Nanobody variants against MlaB

The starting design is a 118-residue nanobody that sits against a mostly helical face of MlaB, a binding protein of the intermembrane phospholipid transport system in Gammaproteobacteria. All structures and binding effects described here are computed, not measured.

Target sequence: MSESLSWMQTGDTLALSGELDQDVLLPLWEMREEAVKGVTCIDLSRVSRVDTGGLALLLHLIDLAKKQGNNVTLQGVNDKVYTLAKLYNLPADVLPR

Starting nanobody: QVQLVESGGGMVQPGGSLRLSCAASGFSLSNALSSWVRRAPGKGPEWVSTIIGSGSIYNYADSVKGRFTISRDNAKNTLYLQMNSLKPEDTALYYCAAFAFDQLREHWGQGTQVTVSS

In silico complex, binder last:
């Protein structure tokens, strides 16, 4: 049973909460362009779980923000997100420590 | 219906090249995170390369970096893997895989065999 995914922008930080997985990501996917407007940081400290779908969403958010003229960094990356990102050999510059 | 179909595998000598293709249908690669994964005889799956639908974010496993190039042609809805300077240790069944936002699911092809041998 998956927890809800929610998001909130405060200043230039987009904070995600809950599970970042394929079962709950659709609302954020549909709002993705608006959700990343003005965003330079995505905060994952309140994310309890991530799967391949969640990772795919994160990468698309980073790319969308970049297309809008903003470089995005991540903060609050837990071990589960980091491990999954390493399996996909993601560029180090999109995964701050 | 969703389908990923790999092609372009075959037998090649060490130092040779092959280009793998993965034709996607039933979803758009532009709304996907796509990968090549290989499975050598007697071993588990090894991630080879990943690319975002826009092409702007990509990476490779250290074992293939500098020799393999991932790309996609979104107009043809096709993922590619250009493999150069092939070595016997590259022998494997090569799968394409994609997480597609159109279906919110990961999809896999059946694989194409690459054999690097003298």
């Amino acid at each position: 049973m998956s927890e809800s995914l929610s998001w909130m922008q405060t200043g230039d930080t987009l904070a995600l909460s809950g599970e970042l997985d394929q079962d709950v990501l659709l609302p954020l996917w549909e709002m993705r362009e608006e959700a990343v407007k003005g965003v330079t940081c995505i905060d994952l400290s309140r994310v309890s779980r991530v799967d391949t779908g969640g990772l795919a969403l994160l990468l698309h958010l980073i790319d969308l923000a970049k297309k809008q003229g903003n470089n995005v960094t991540l903060q609050g990356v837990n071990d589960k997100v980091y491990t999954l990102a390493k399996l996909y050999n993601l560029p180090a510059d999109v995964l701050p420590r | 219906q969703v389908q990923l179909v790999e092609s372009g595998g075959g037998m090649v000598q060490p130092g040779g090249s092959l280009r793998l293709s993965c034709a996607a249908s039933g979803f758009s690669l532009s709304n996907a995170l796509s990968s090549w994964v290989r499975r050598a005889p007697g071993k588990g799956p090894e991630w080879v390369s990943t690319i975002i639908g826009s092409g702007s974010i990509y990476n490779y496993a250290d074992s293939v970096k500098g020799r393999f190039t991932i790309s996609r042609d979104n107009a043809k809805n096709t993922l590619y893997l250009q493999m150069n300077s092939l070595k016997p240790e590259d022998t494997a069944l090569y799968y394409c895989a994609a997480f597609a936002f159109d279906q919110l699911r990961e999809h896999w092809g059946q694989g194409t065999q690459v054999t690097v041998s003298s």

Numbering runs sequentially along each chain, not by an antibody scheme. The binder's CDR1 lies against target W29, A56, L59 and H60, while CDR3 covers target Q22 and a largely nonpolar patch that includes L25, L26, W29, A56 and L57. CDR2 hydrogen-bonds to target D63 and N89, and framework residue W47 rests on target Y88. Each round edits the template, meaning the best design so far.

Round 1. The S35W variant is predicted to bind far more tightly than the starting design. In CDR1, the small serine only grazes target Y88, whereas tryptophan packs against both T52 and Y88, probably filling space that was left empty. Nearby, binder T50 trades its packing on target Y88 for a hydrogen bond to that residue's backbone and a contact with L90, and binder N59 reaches target P91. S35W enters the template.

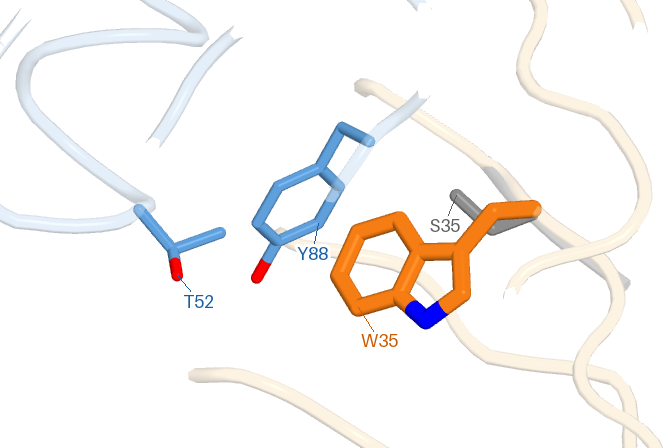
S35W beside target T52 and Y88, with the old side chain in gray, the new one in orange and target residues in blue. Throughout, dashed lines are the polar contacts of just the one model drawn; the text follows the consensus of the predictions, so the two can differ.

Round 2. With I52S, predicted engagement of the target wanes. This CDR2 isoleucine lies against target L59 and H60, and serine gives up both for a hydrogen bond to D63. Binder N31, A32 and F101 also lose contact with target W29, H60 and L25, respectively. The new polar bond apparently cannot replace the nonpolar packing, and the template keeps I52.

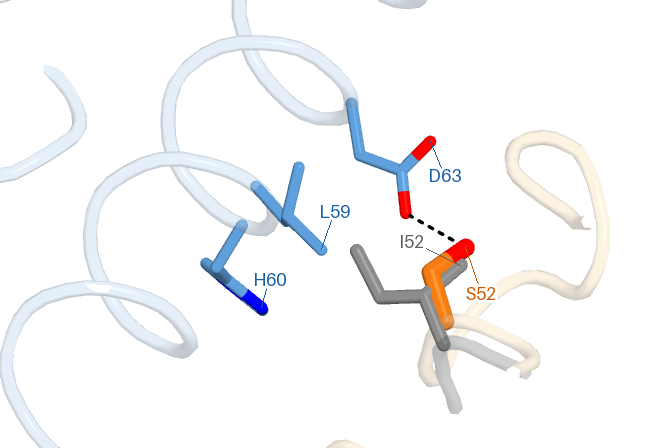
I52S with target L59, H60 and D63.

Round 3. Here is what A32S does to the binder: it raises predicted affinity. Either residue at this CDR1 position hydrogen-bonds to target H60 through its backbone, so the contacts do not explain the gain. The added hydroxyl might help steady the loop. A32S is carried forward alongside S35W.

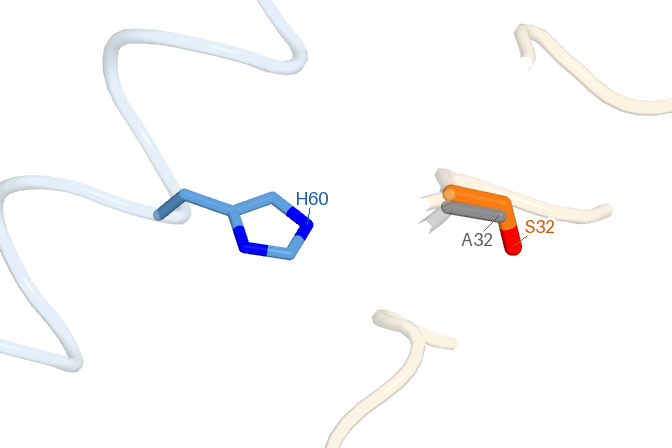
A32S with target H60.

Round 4. Think of I52S, now on the template carrying S32, as a large downgrade to modelled binding. Serine again exchanges packing on target L59 and H60 for a hydrogen bond to D63. Binder I57 picks up target I62, but the backbone of binder S32 lets go of target H60. The repeated loss of that bond suggests that I52 also helps seat CDR1. The edit is dropped.

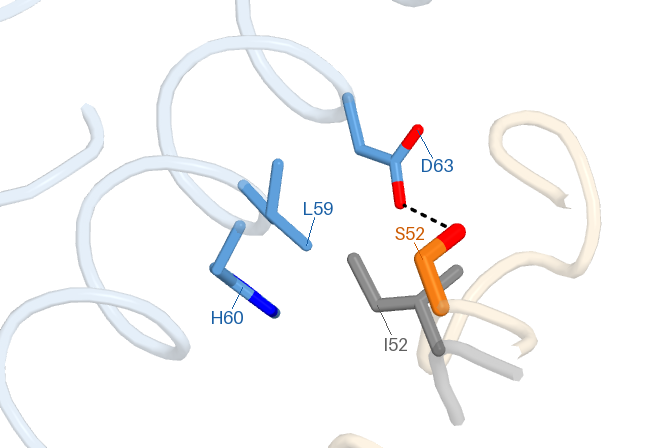
I52S in the S32 background, with target L59, H60 and D63.

Round 5. In a word, the prediction for Y58I is worse. Tyrosine and isoleucine at this CDR2 position both make only glancing contact with target P91, so the interface offers no clear reason. The aromatic ring may support the nanobody's own structure. Y58 stays.

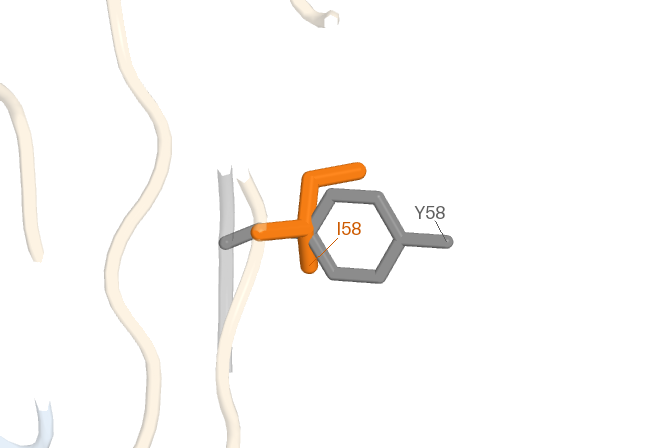
Y58I, with no target residue near enough to be drawn.

Round 6. R105S on the target: a probable wash, by computation. The CDR3 arginine forms a salt bridge with target D23, while serine merely brushes Q22. Binder E106 also loses its hydrogen bond and packing with target T52. These interactions seem to add little on balance, perhaps because charged groups must shed water to form them. The template is unchanged.

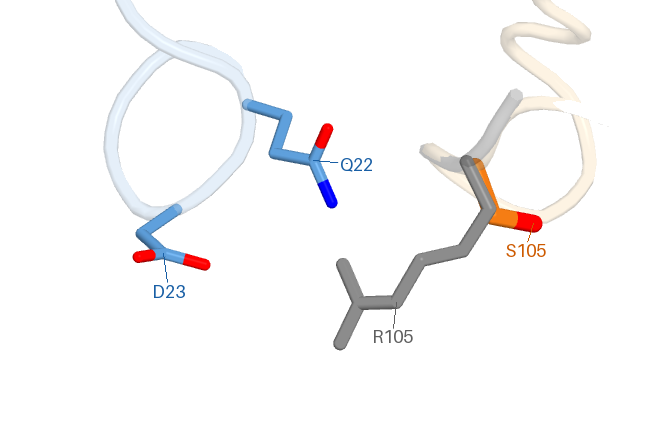
R105S with target Q22 and D23.

Round 7. The F99T variant is expected to bind far less tightly than the template. In CDR3, phenylalanine covers target Q22 and G53, whereas threonine packs against T52 and hydrogen-bonds to it. Binder W35 loses target T52, and target H60 parts from binder S32 and F101, bonding instead to the backbones of binder S30 and G53. A broad ring plausibly suits the surface over the target's glycine, which has no side chain to fill the gap. F99 is retained.

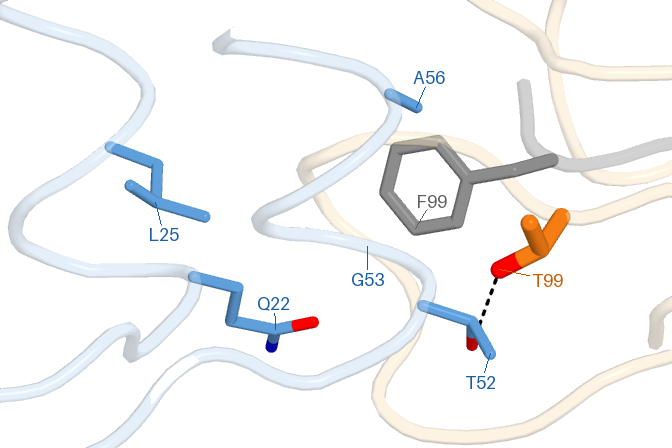
F99T with target Q22, L25, T52, G53 and A56.

Round 8. With S56R, modelled engagement falls sharply. The CDR2 serine's hydrogen bond to target D63 becomes a salt bridge, and binder I57 gains contact with the same aspartate. Although the charges match, a long, flexible arginine may be costly to hold where a short hydroxyl already reaches. The template keeps S56.

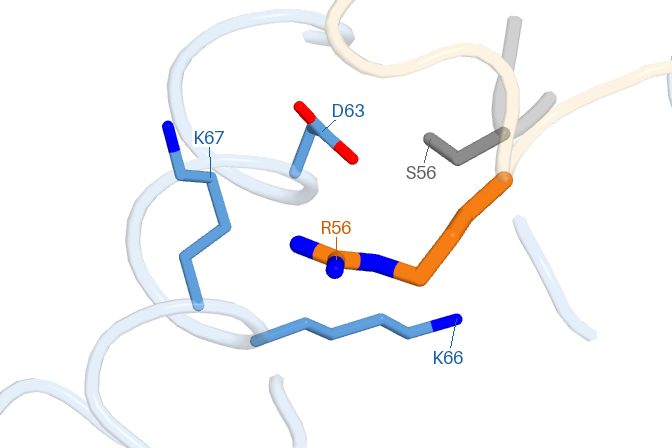
S56R with target D63, K66 and K67.

Round 9. L33A lowers predicted affinity by a wide margin. The CDR1 leucine spans target A56 and L59, but alanine reaches only A56. Binder S54 gains target K67, and binder I57 gains target I62 and D63. Meanwhile, binder S32 and E106 lose their hydrogen bonds to the target, and F101 leaves target L25. Leucine's reach appears to keep the binder seated on this nonpolar stretch of helix, and it stays.

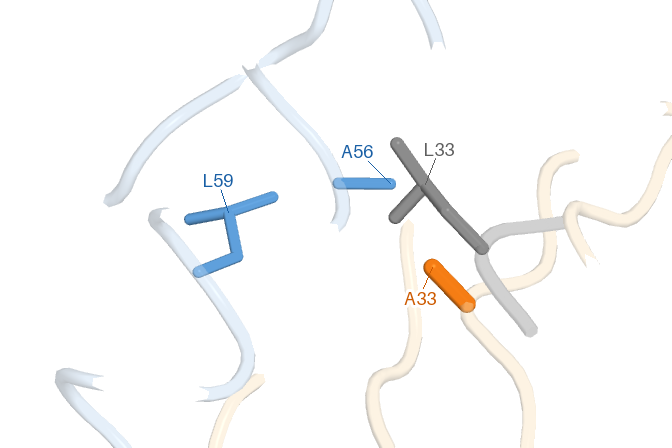
L33A with target A56 and L59.

Round 10. S56G/F99R amounts to a major downgrade to computed binding. In the template, S56 hydrogen-bonds to target D63 and F99 rests on target Q22 and G53. The variant cannot be placed reliably on the target, so its contacts are unknown. Removing the hydroxyl or putting a charge in the ring's place could each do harm, and their shares cannot be separated. Neither edit is kept.

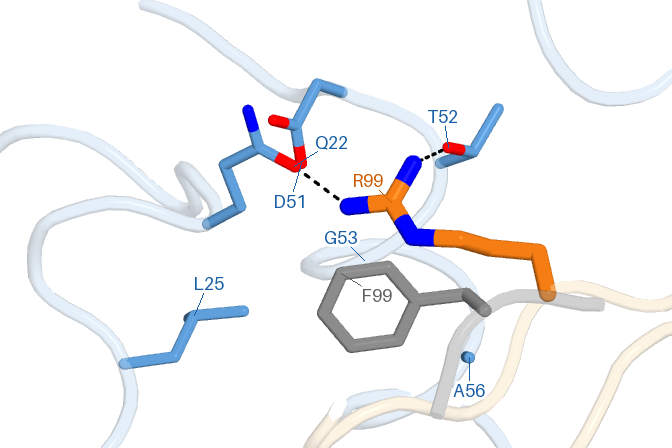
F99R with target Q22, L25, D51, T52, G53 and A56.

Round 11. Summed up briefly, N31D/W35S is predicted to be much worse. In CDR1, aspartate at position 31 lies against target W29 just as asparagine does. Serine at 35 gives up target T52 and scarcely reaches Y88, while binder N59 loses target P91 and binder E106 its hydrogen bond to target T52. Round 1 makes the missing tryptophan a likely contributor, but the effect of N31D alone is unknown. The template stands.

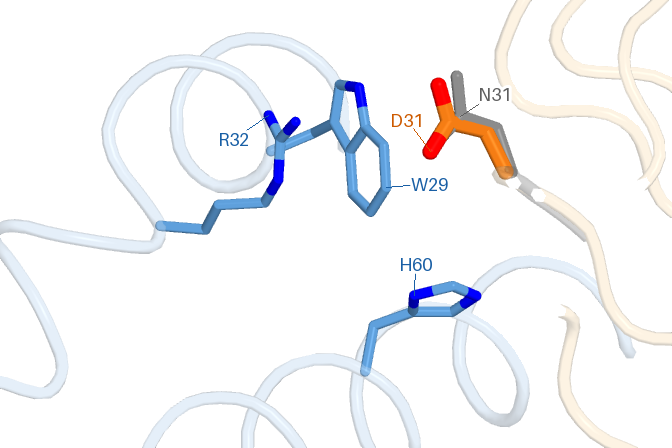
N31D with target W29, R32 and H60.

Round 12. S32Y on the target: a large predicted impairment. The backbone hydrogen bond to target H60 disappears, and tyrosine only skims W29 and H60. Binder E106 gains a hydrogen bond to target Y88, while binder L104 comes away from target L26. The ring may be too bulky to let the CDR1 backbone approach closely. S32 remains.

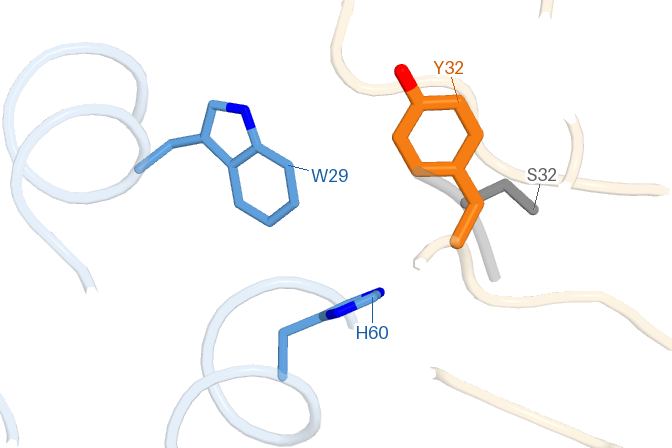
S32Y with target W29 and H60.

Round 13. The I57V/N59E variant is computed to bind far more weakly than the template. Before these CDR2 edits, I57 contacts target L59, and binder N59 lies along target N89, L90 and P91, hydrogen-bonding to the N89 backbone. Afterwards, no dependable binding arrangement emerges. Valine shortens a nonpolar side chain, and glutamate adds charge while removing an amide donor, so either could contribute. Both are set aside.

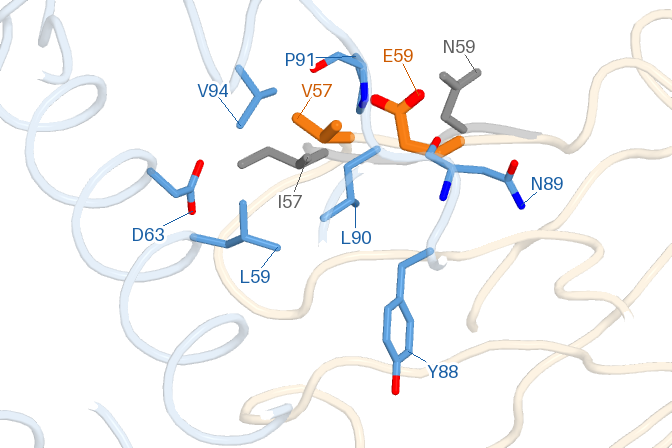
I57V/N59E laid onto the template's pose, with target L59, D63, Y88, N89, L90, P91 and V94.

Round 14. With S54W, predicted engagement drops steeply. The CDR2 serine hydrogen-bonds to target D63. Tryptophan bonds to it through the backbone and spreads over target H60, D63, L64 and K67. However, binder S32, L33 and F101 lose contact with target H60, L59 and L25, respectively. The large ring seems to win its local contacts by disturbing the fit elsewhere. The template keeps S54.

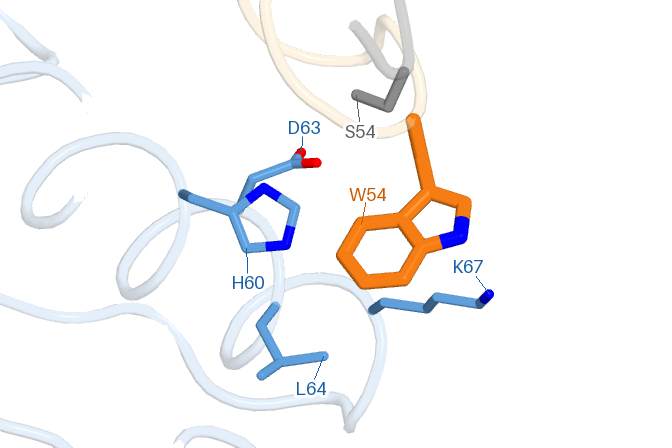
S54W with target H60, D63, L64 and K67.

Round 15. The effect of E106Y is to lower expected affinity. The CDR3 glutamate both packs against target T52 and hydrogen-bonds to it. Tyrosine keeps only the packing, though the backbone of binder L104 gains a hydrogen bond to target Q22. A large ring may fit poorly here, but the contacts do not settle the cause. The edit is not kept.

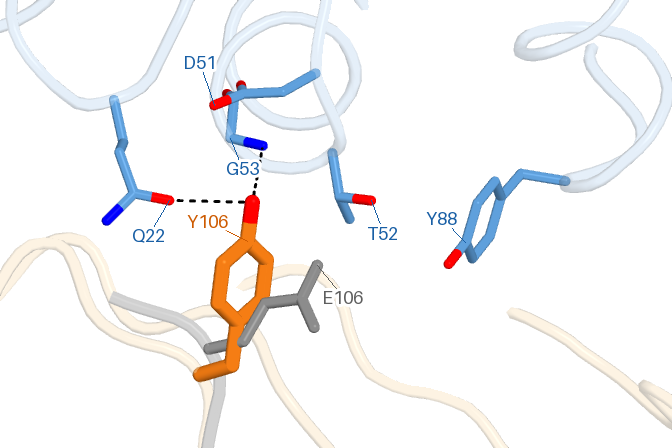
E106Y with target Q22, D51, T52, G53 and Y88.

Round 16. Think of L104M/E106V as an upgrade to predicted binding. In CDR3, methionine keeps leucine's contacts with target L25 and L26 and extends to W29, while valine packs against target T52 without glutamate's hydrogen bond. Binder F99 takes over target L25 from F101, and binder I52 gains target D63. A longer, flexible side chain and a compact, uncharged one may suit this surface better, though neither can be credited alone. Both enter the template.

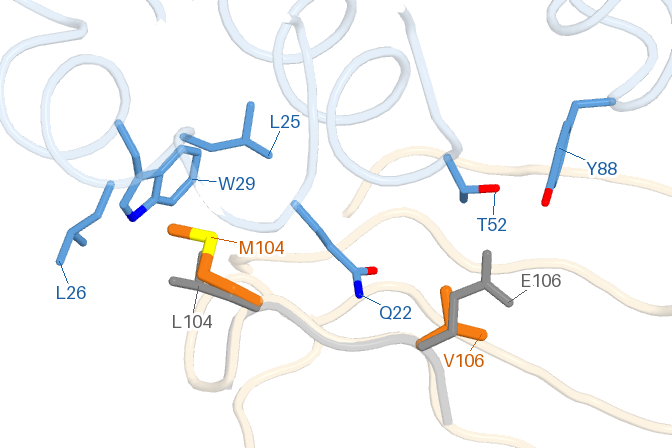
L104M/E106V with target Q22, L25, L26, W29, T52 and Y88.

Round 17. For I57V, the one-word prediction is worse. Isoleucine in this template bridges target L59 and P91, whereas valine, a carbon shorter, touches only P91. That extra reach between the target's helix and loop probably matters, and I57 stays.

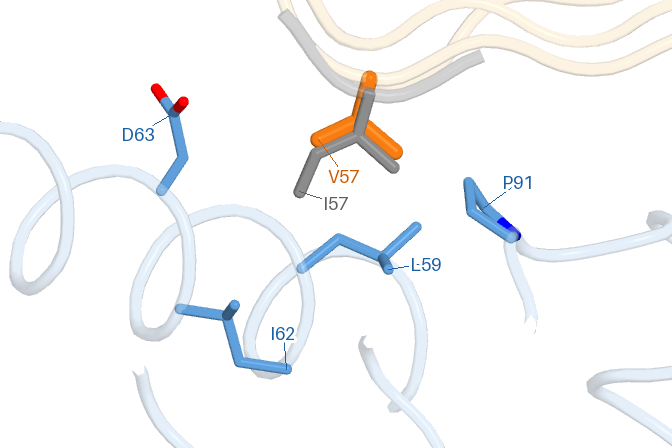
I57V with target L59, I62, D63 and P91.

Round 18. S32Q on the target: a severe impairment, as modelled. Glutamine loses the backbone hydrogen bond to target H60 and finds no lasting contact of its own. Binder N31, L33 and I52 also part from target W29, L59 and H60, respectively. Together with round 12, this suggests that position 32 has room only for a small residue. The edit is dropped.

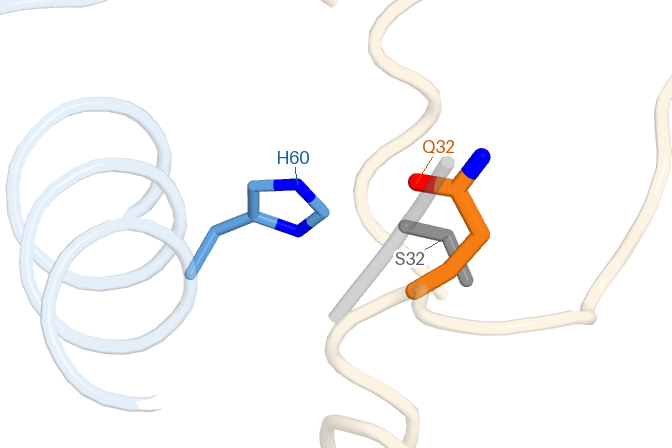
S32Q with target H60.

Round 19. The R105K variant is predicted to bind about as tightly as the template. Arginine rests against target Q22 and forms a salt bridge with D23. Lysine retains the charge but loses the bridge and only grazes Q22. As in round 6, the salt bridge appears dispensable. The template keeps R105.

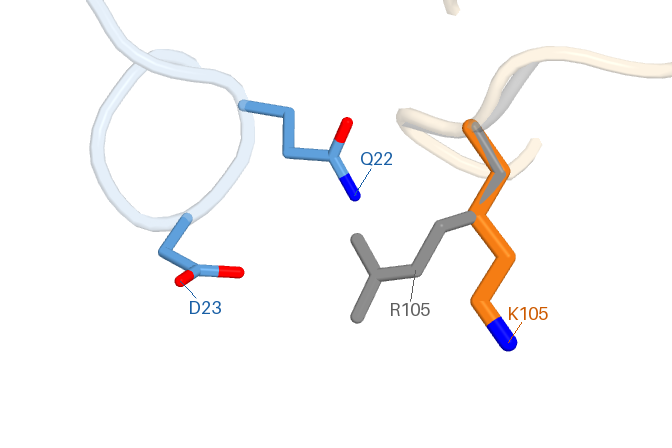
R105K with target Q22 and D23.

The best design overall is the template from round 16, carrying A32S/S35W/L104M/E106V. Its predicted binding is far better than that of the starting design, and its interface is modelled with confidence.

Final nanobody: QVQLVESGGGMVQPGGSLRLSCAASGFSLSNSLSWWVRRAPGKGPEWVSTIIGSGSIYNYADSVKGRFTISRDNAKNTLYLQMNSLKPEDTALYYCAAFAFDQMRVHWGQGTQVTVSS

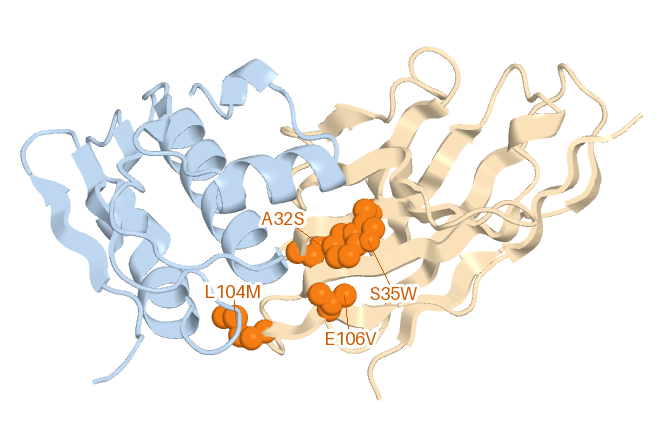
The whole final complex, with the target in pale blue, the binder in pale orange and the side chains that differ from the start as orange spheres.

Against this face of MlaB, the predictions favor well-fitted nonpolar packing. The binder does best with tryptophan at 35 against target T52 and Y88, leucine at 33 across target A56 and L59, isoleucines at 52 and 57 around target L59, and phenylalanine at 99 over target Q22 and G53. Methionine at 104 and valine at 106 are favored as a pair, and tyrosine is preferred to isoleucine at 58. Binder W47, N59 and F101 also make broad contact, though none is tested alone.

Beside target H60 and D63, the predictions favor small polar residues, with serine at binder positions 32, 54 and 56. Binder position 105 is tolerant, accepting serine or lysine with little change. The edits to avoid are those that shrink the nonpolar anchors or add bulk at 32, 54, 56 or 106, since a new hydrogen bond, salt bridge or patch of packing does not by itself mean tighter predicted binding.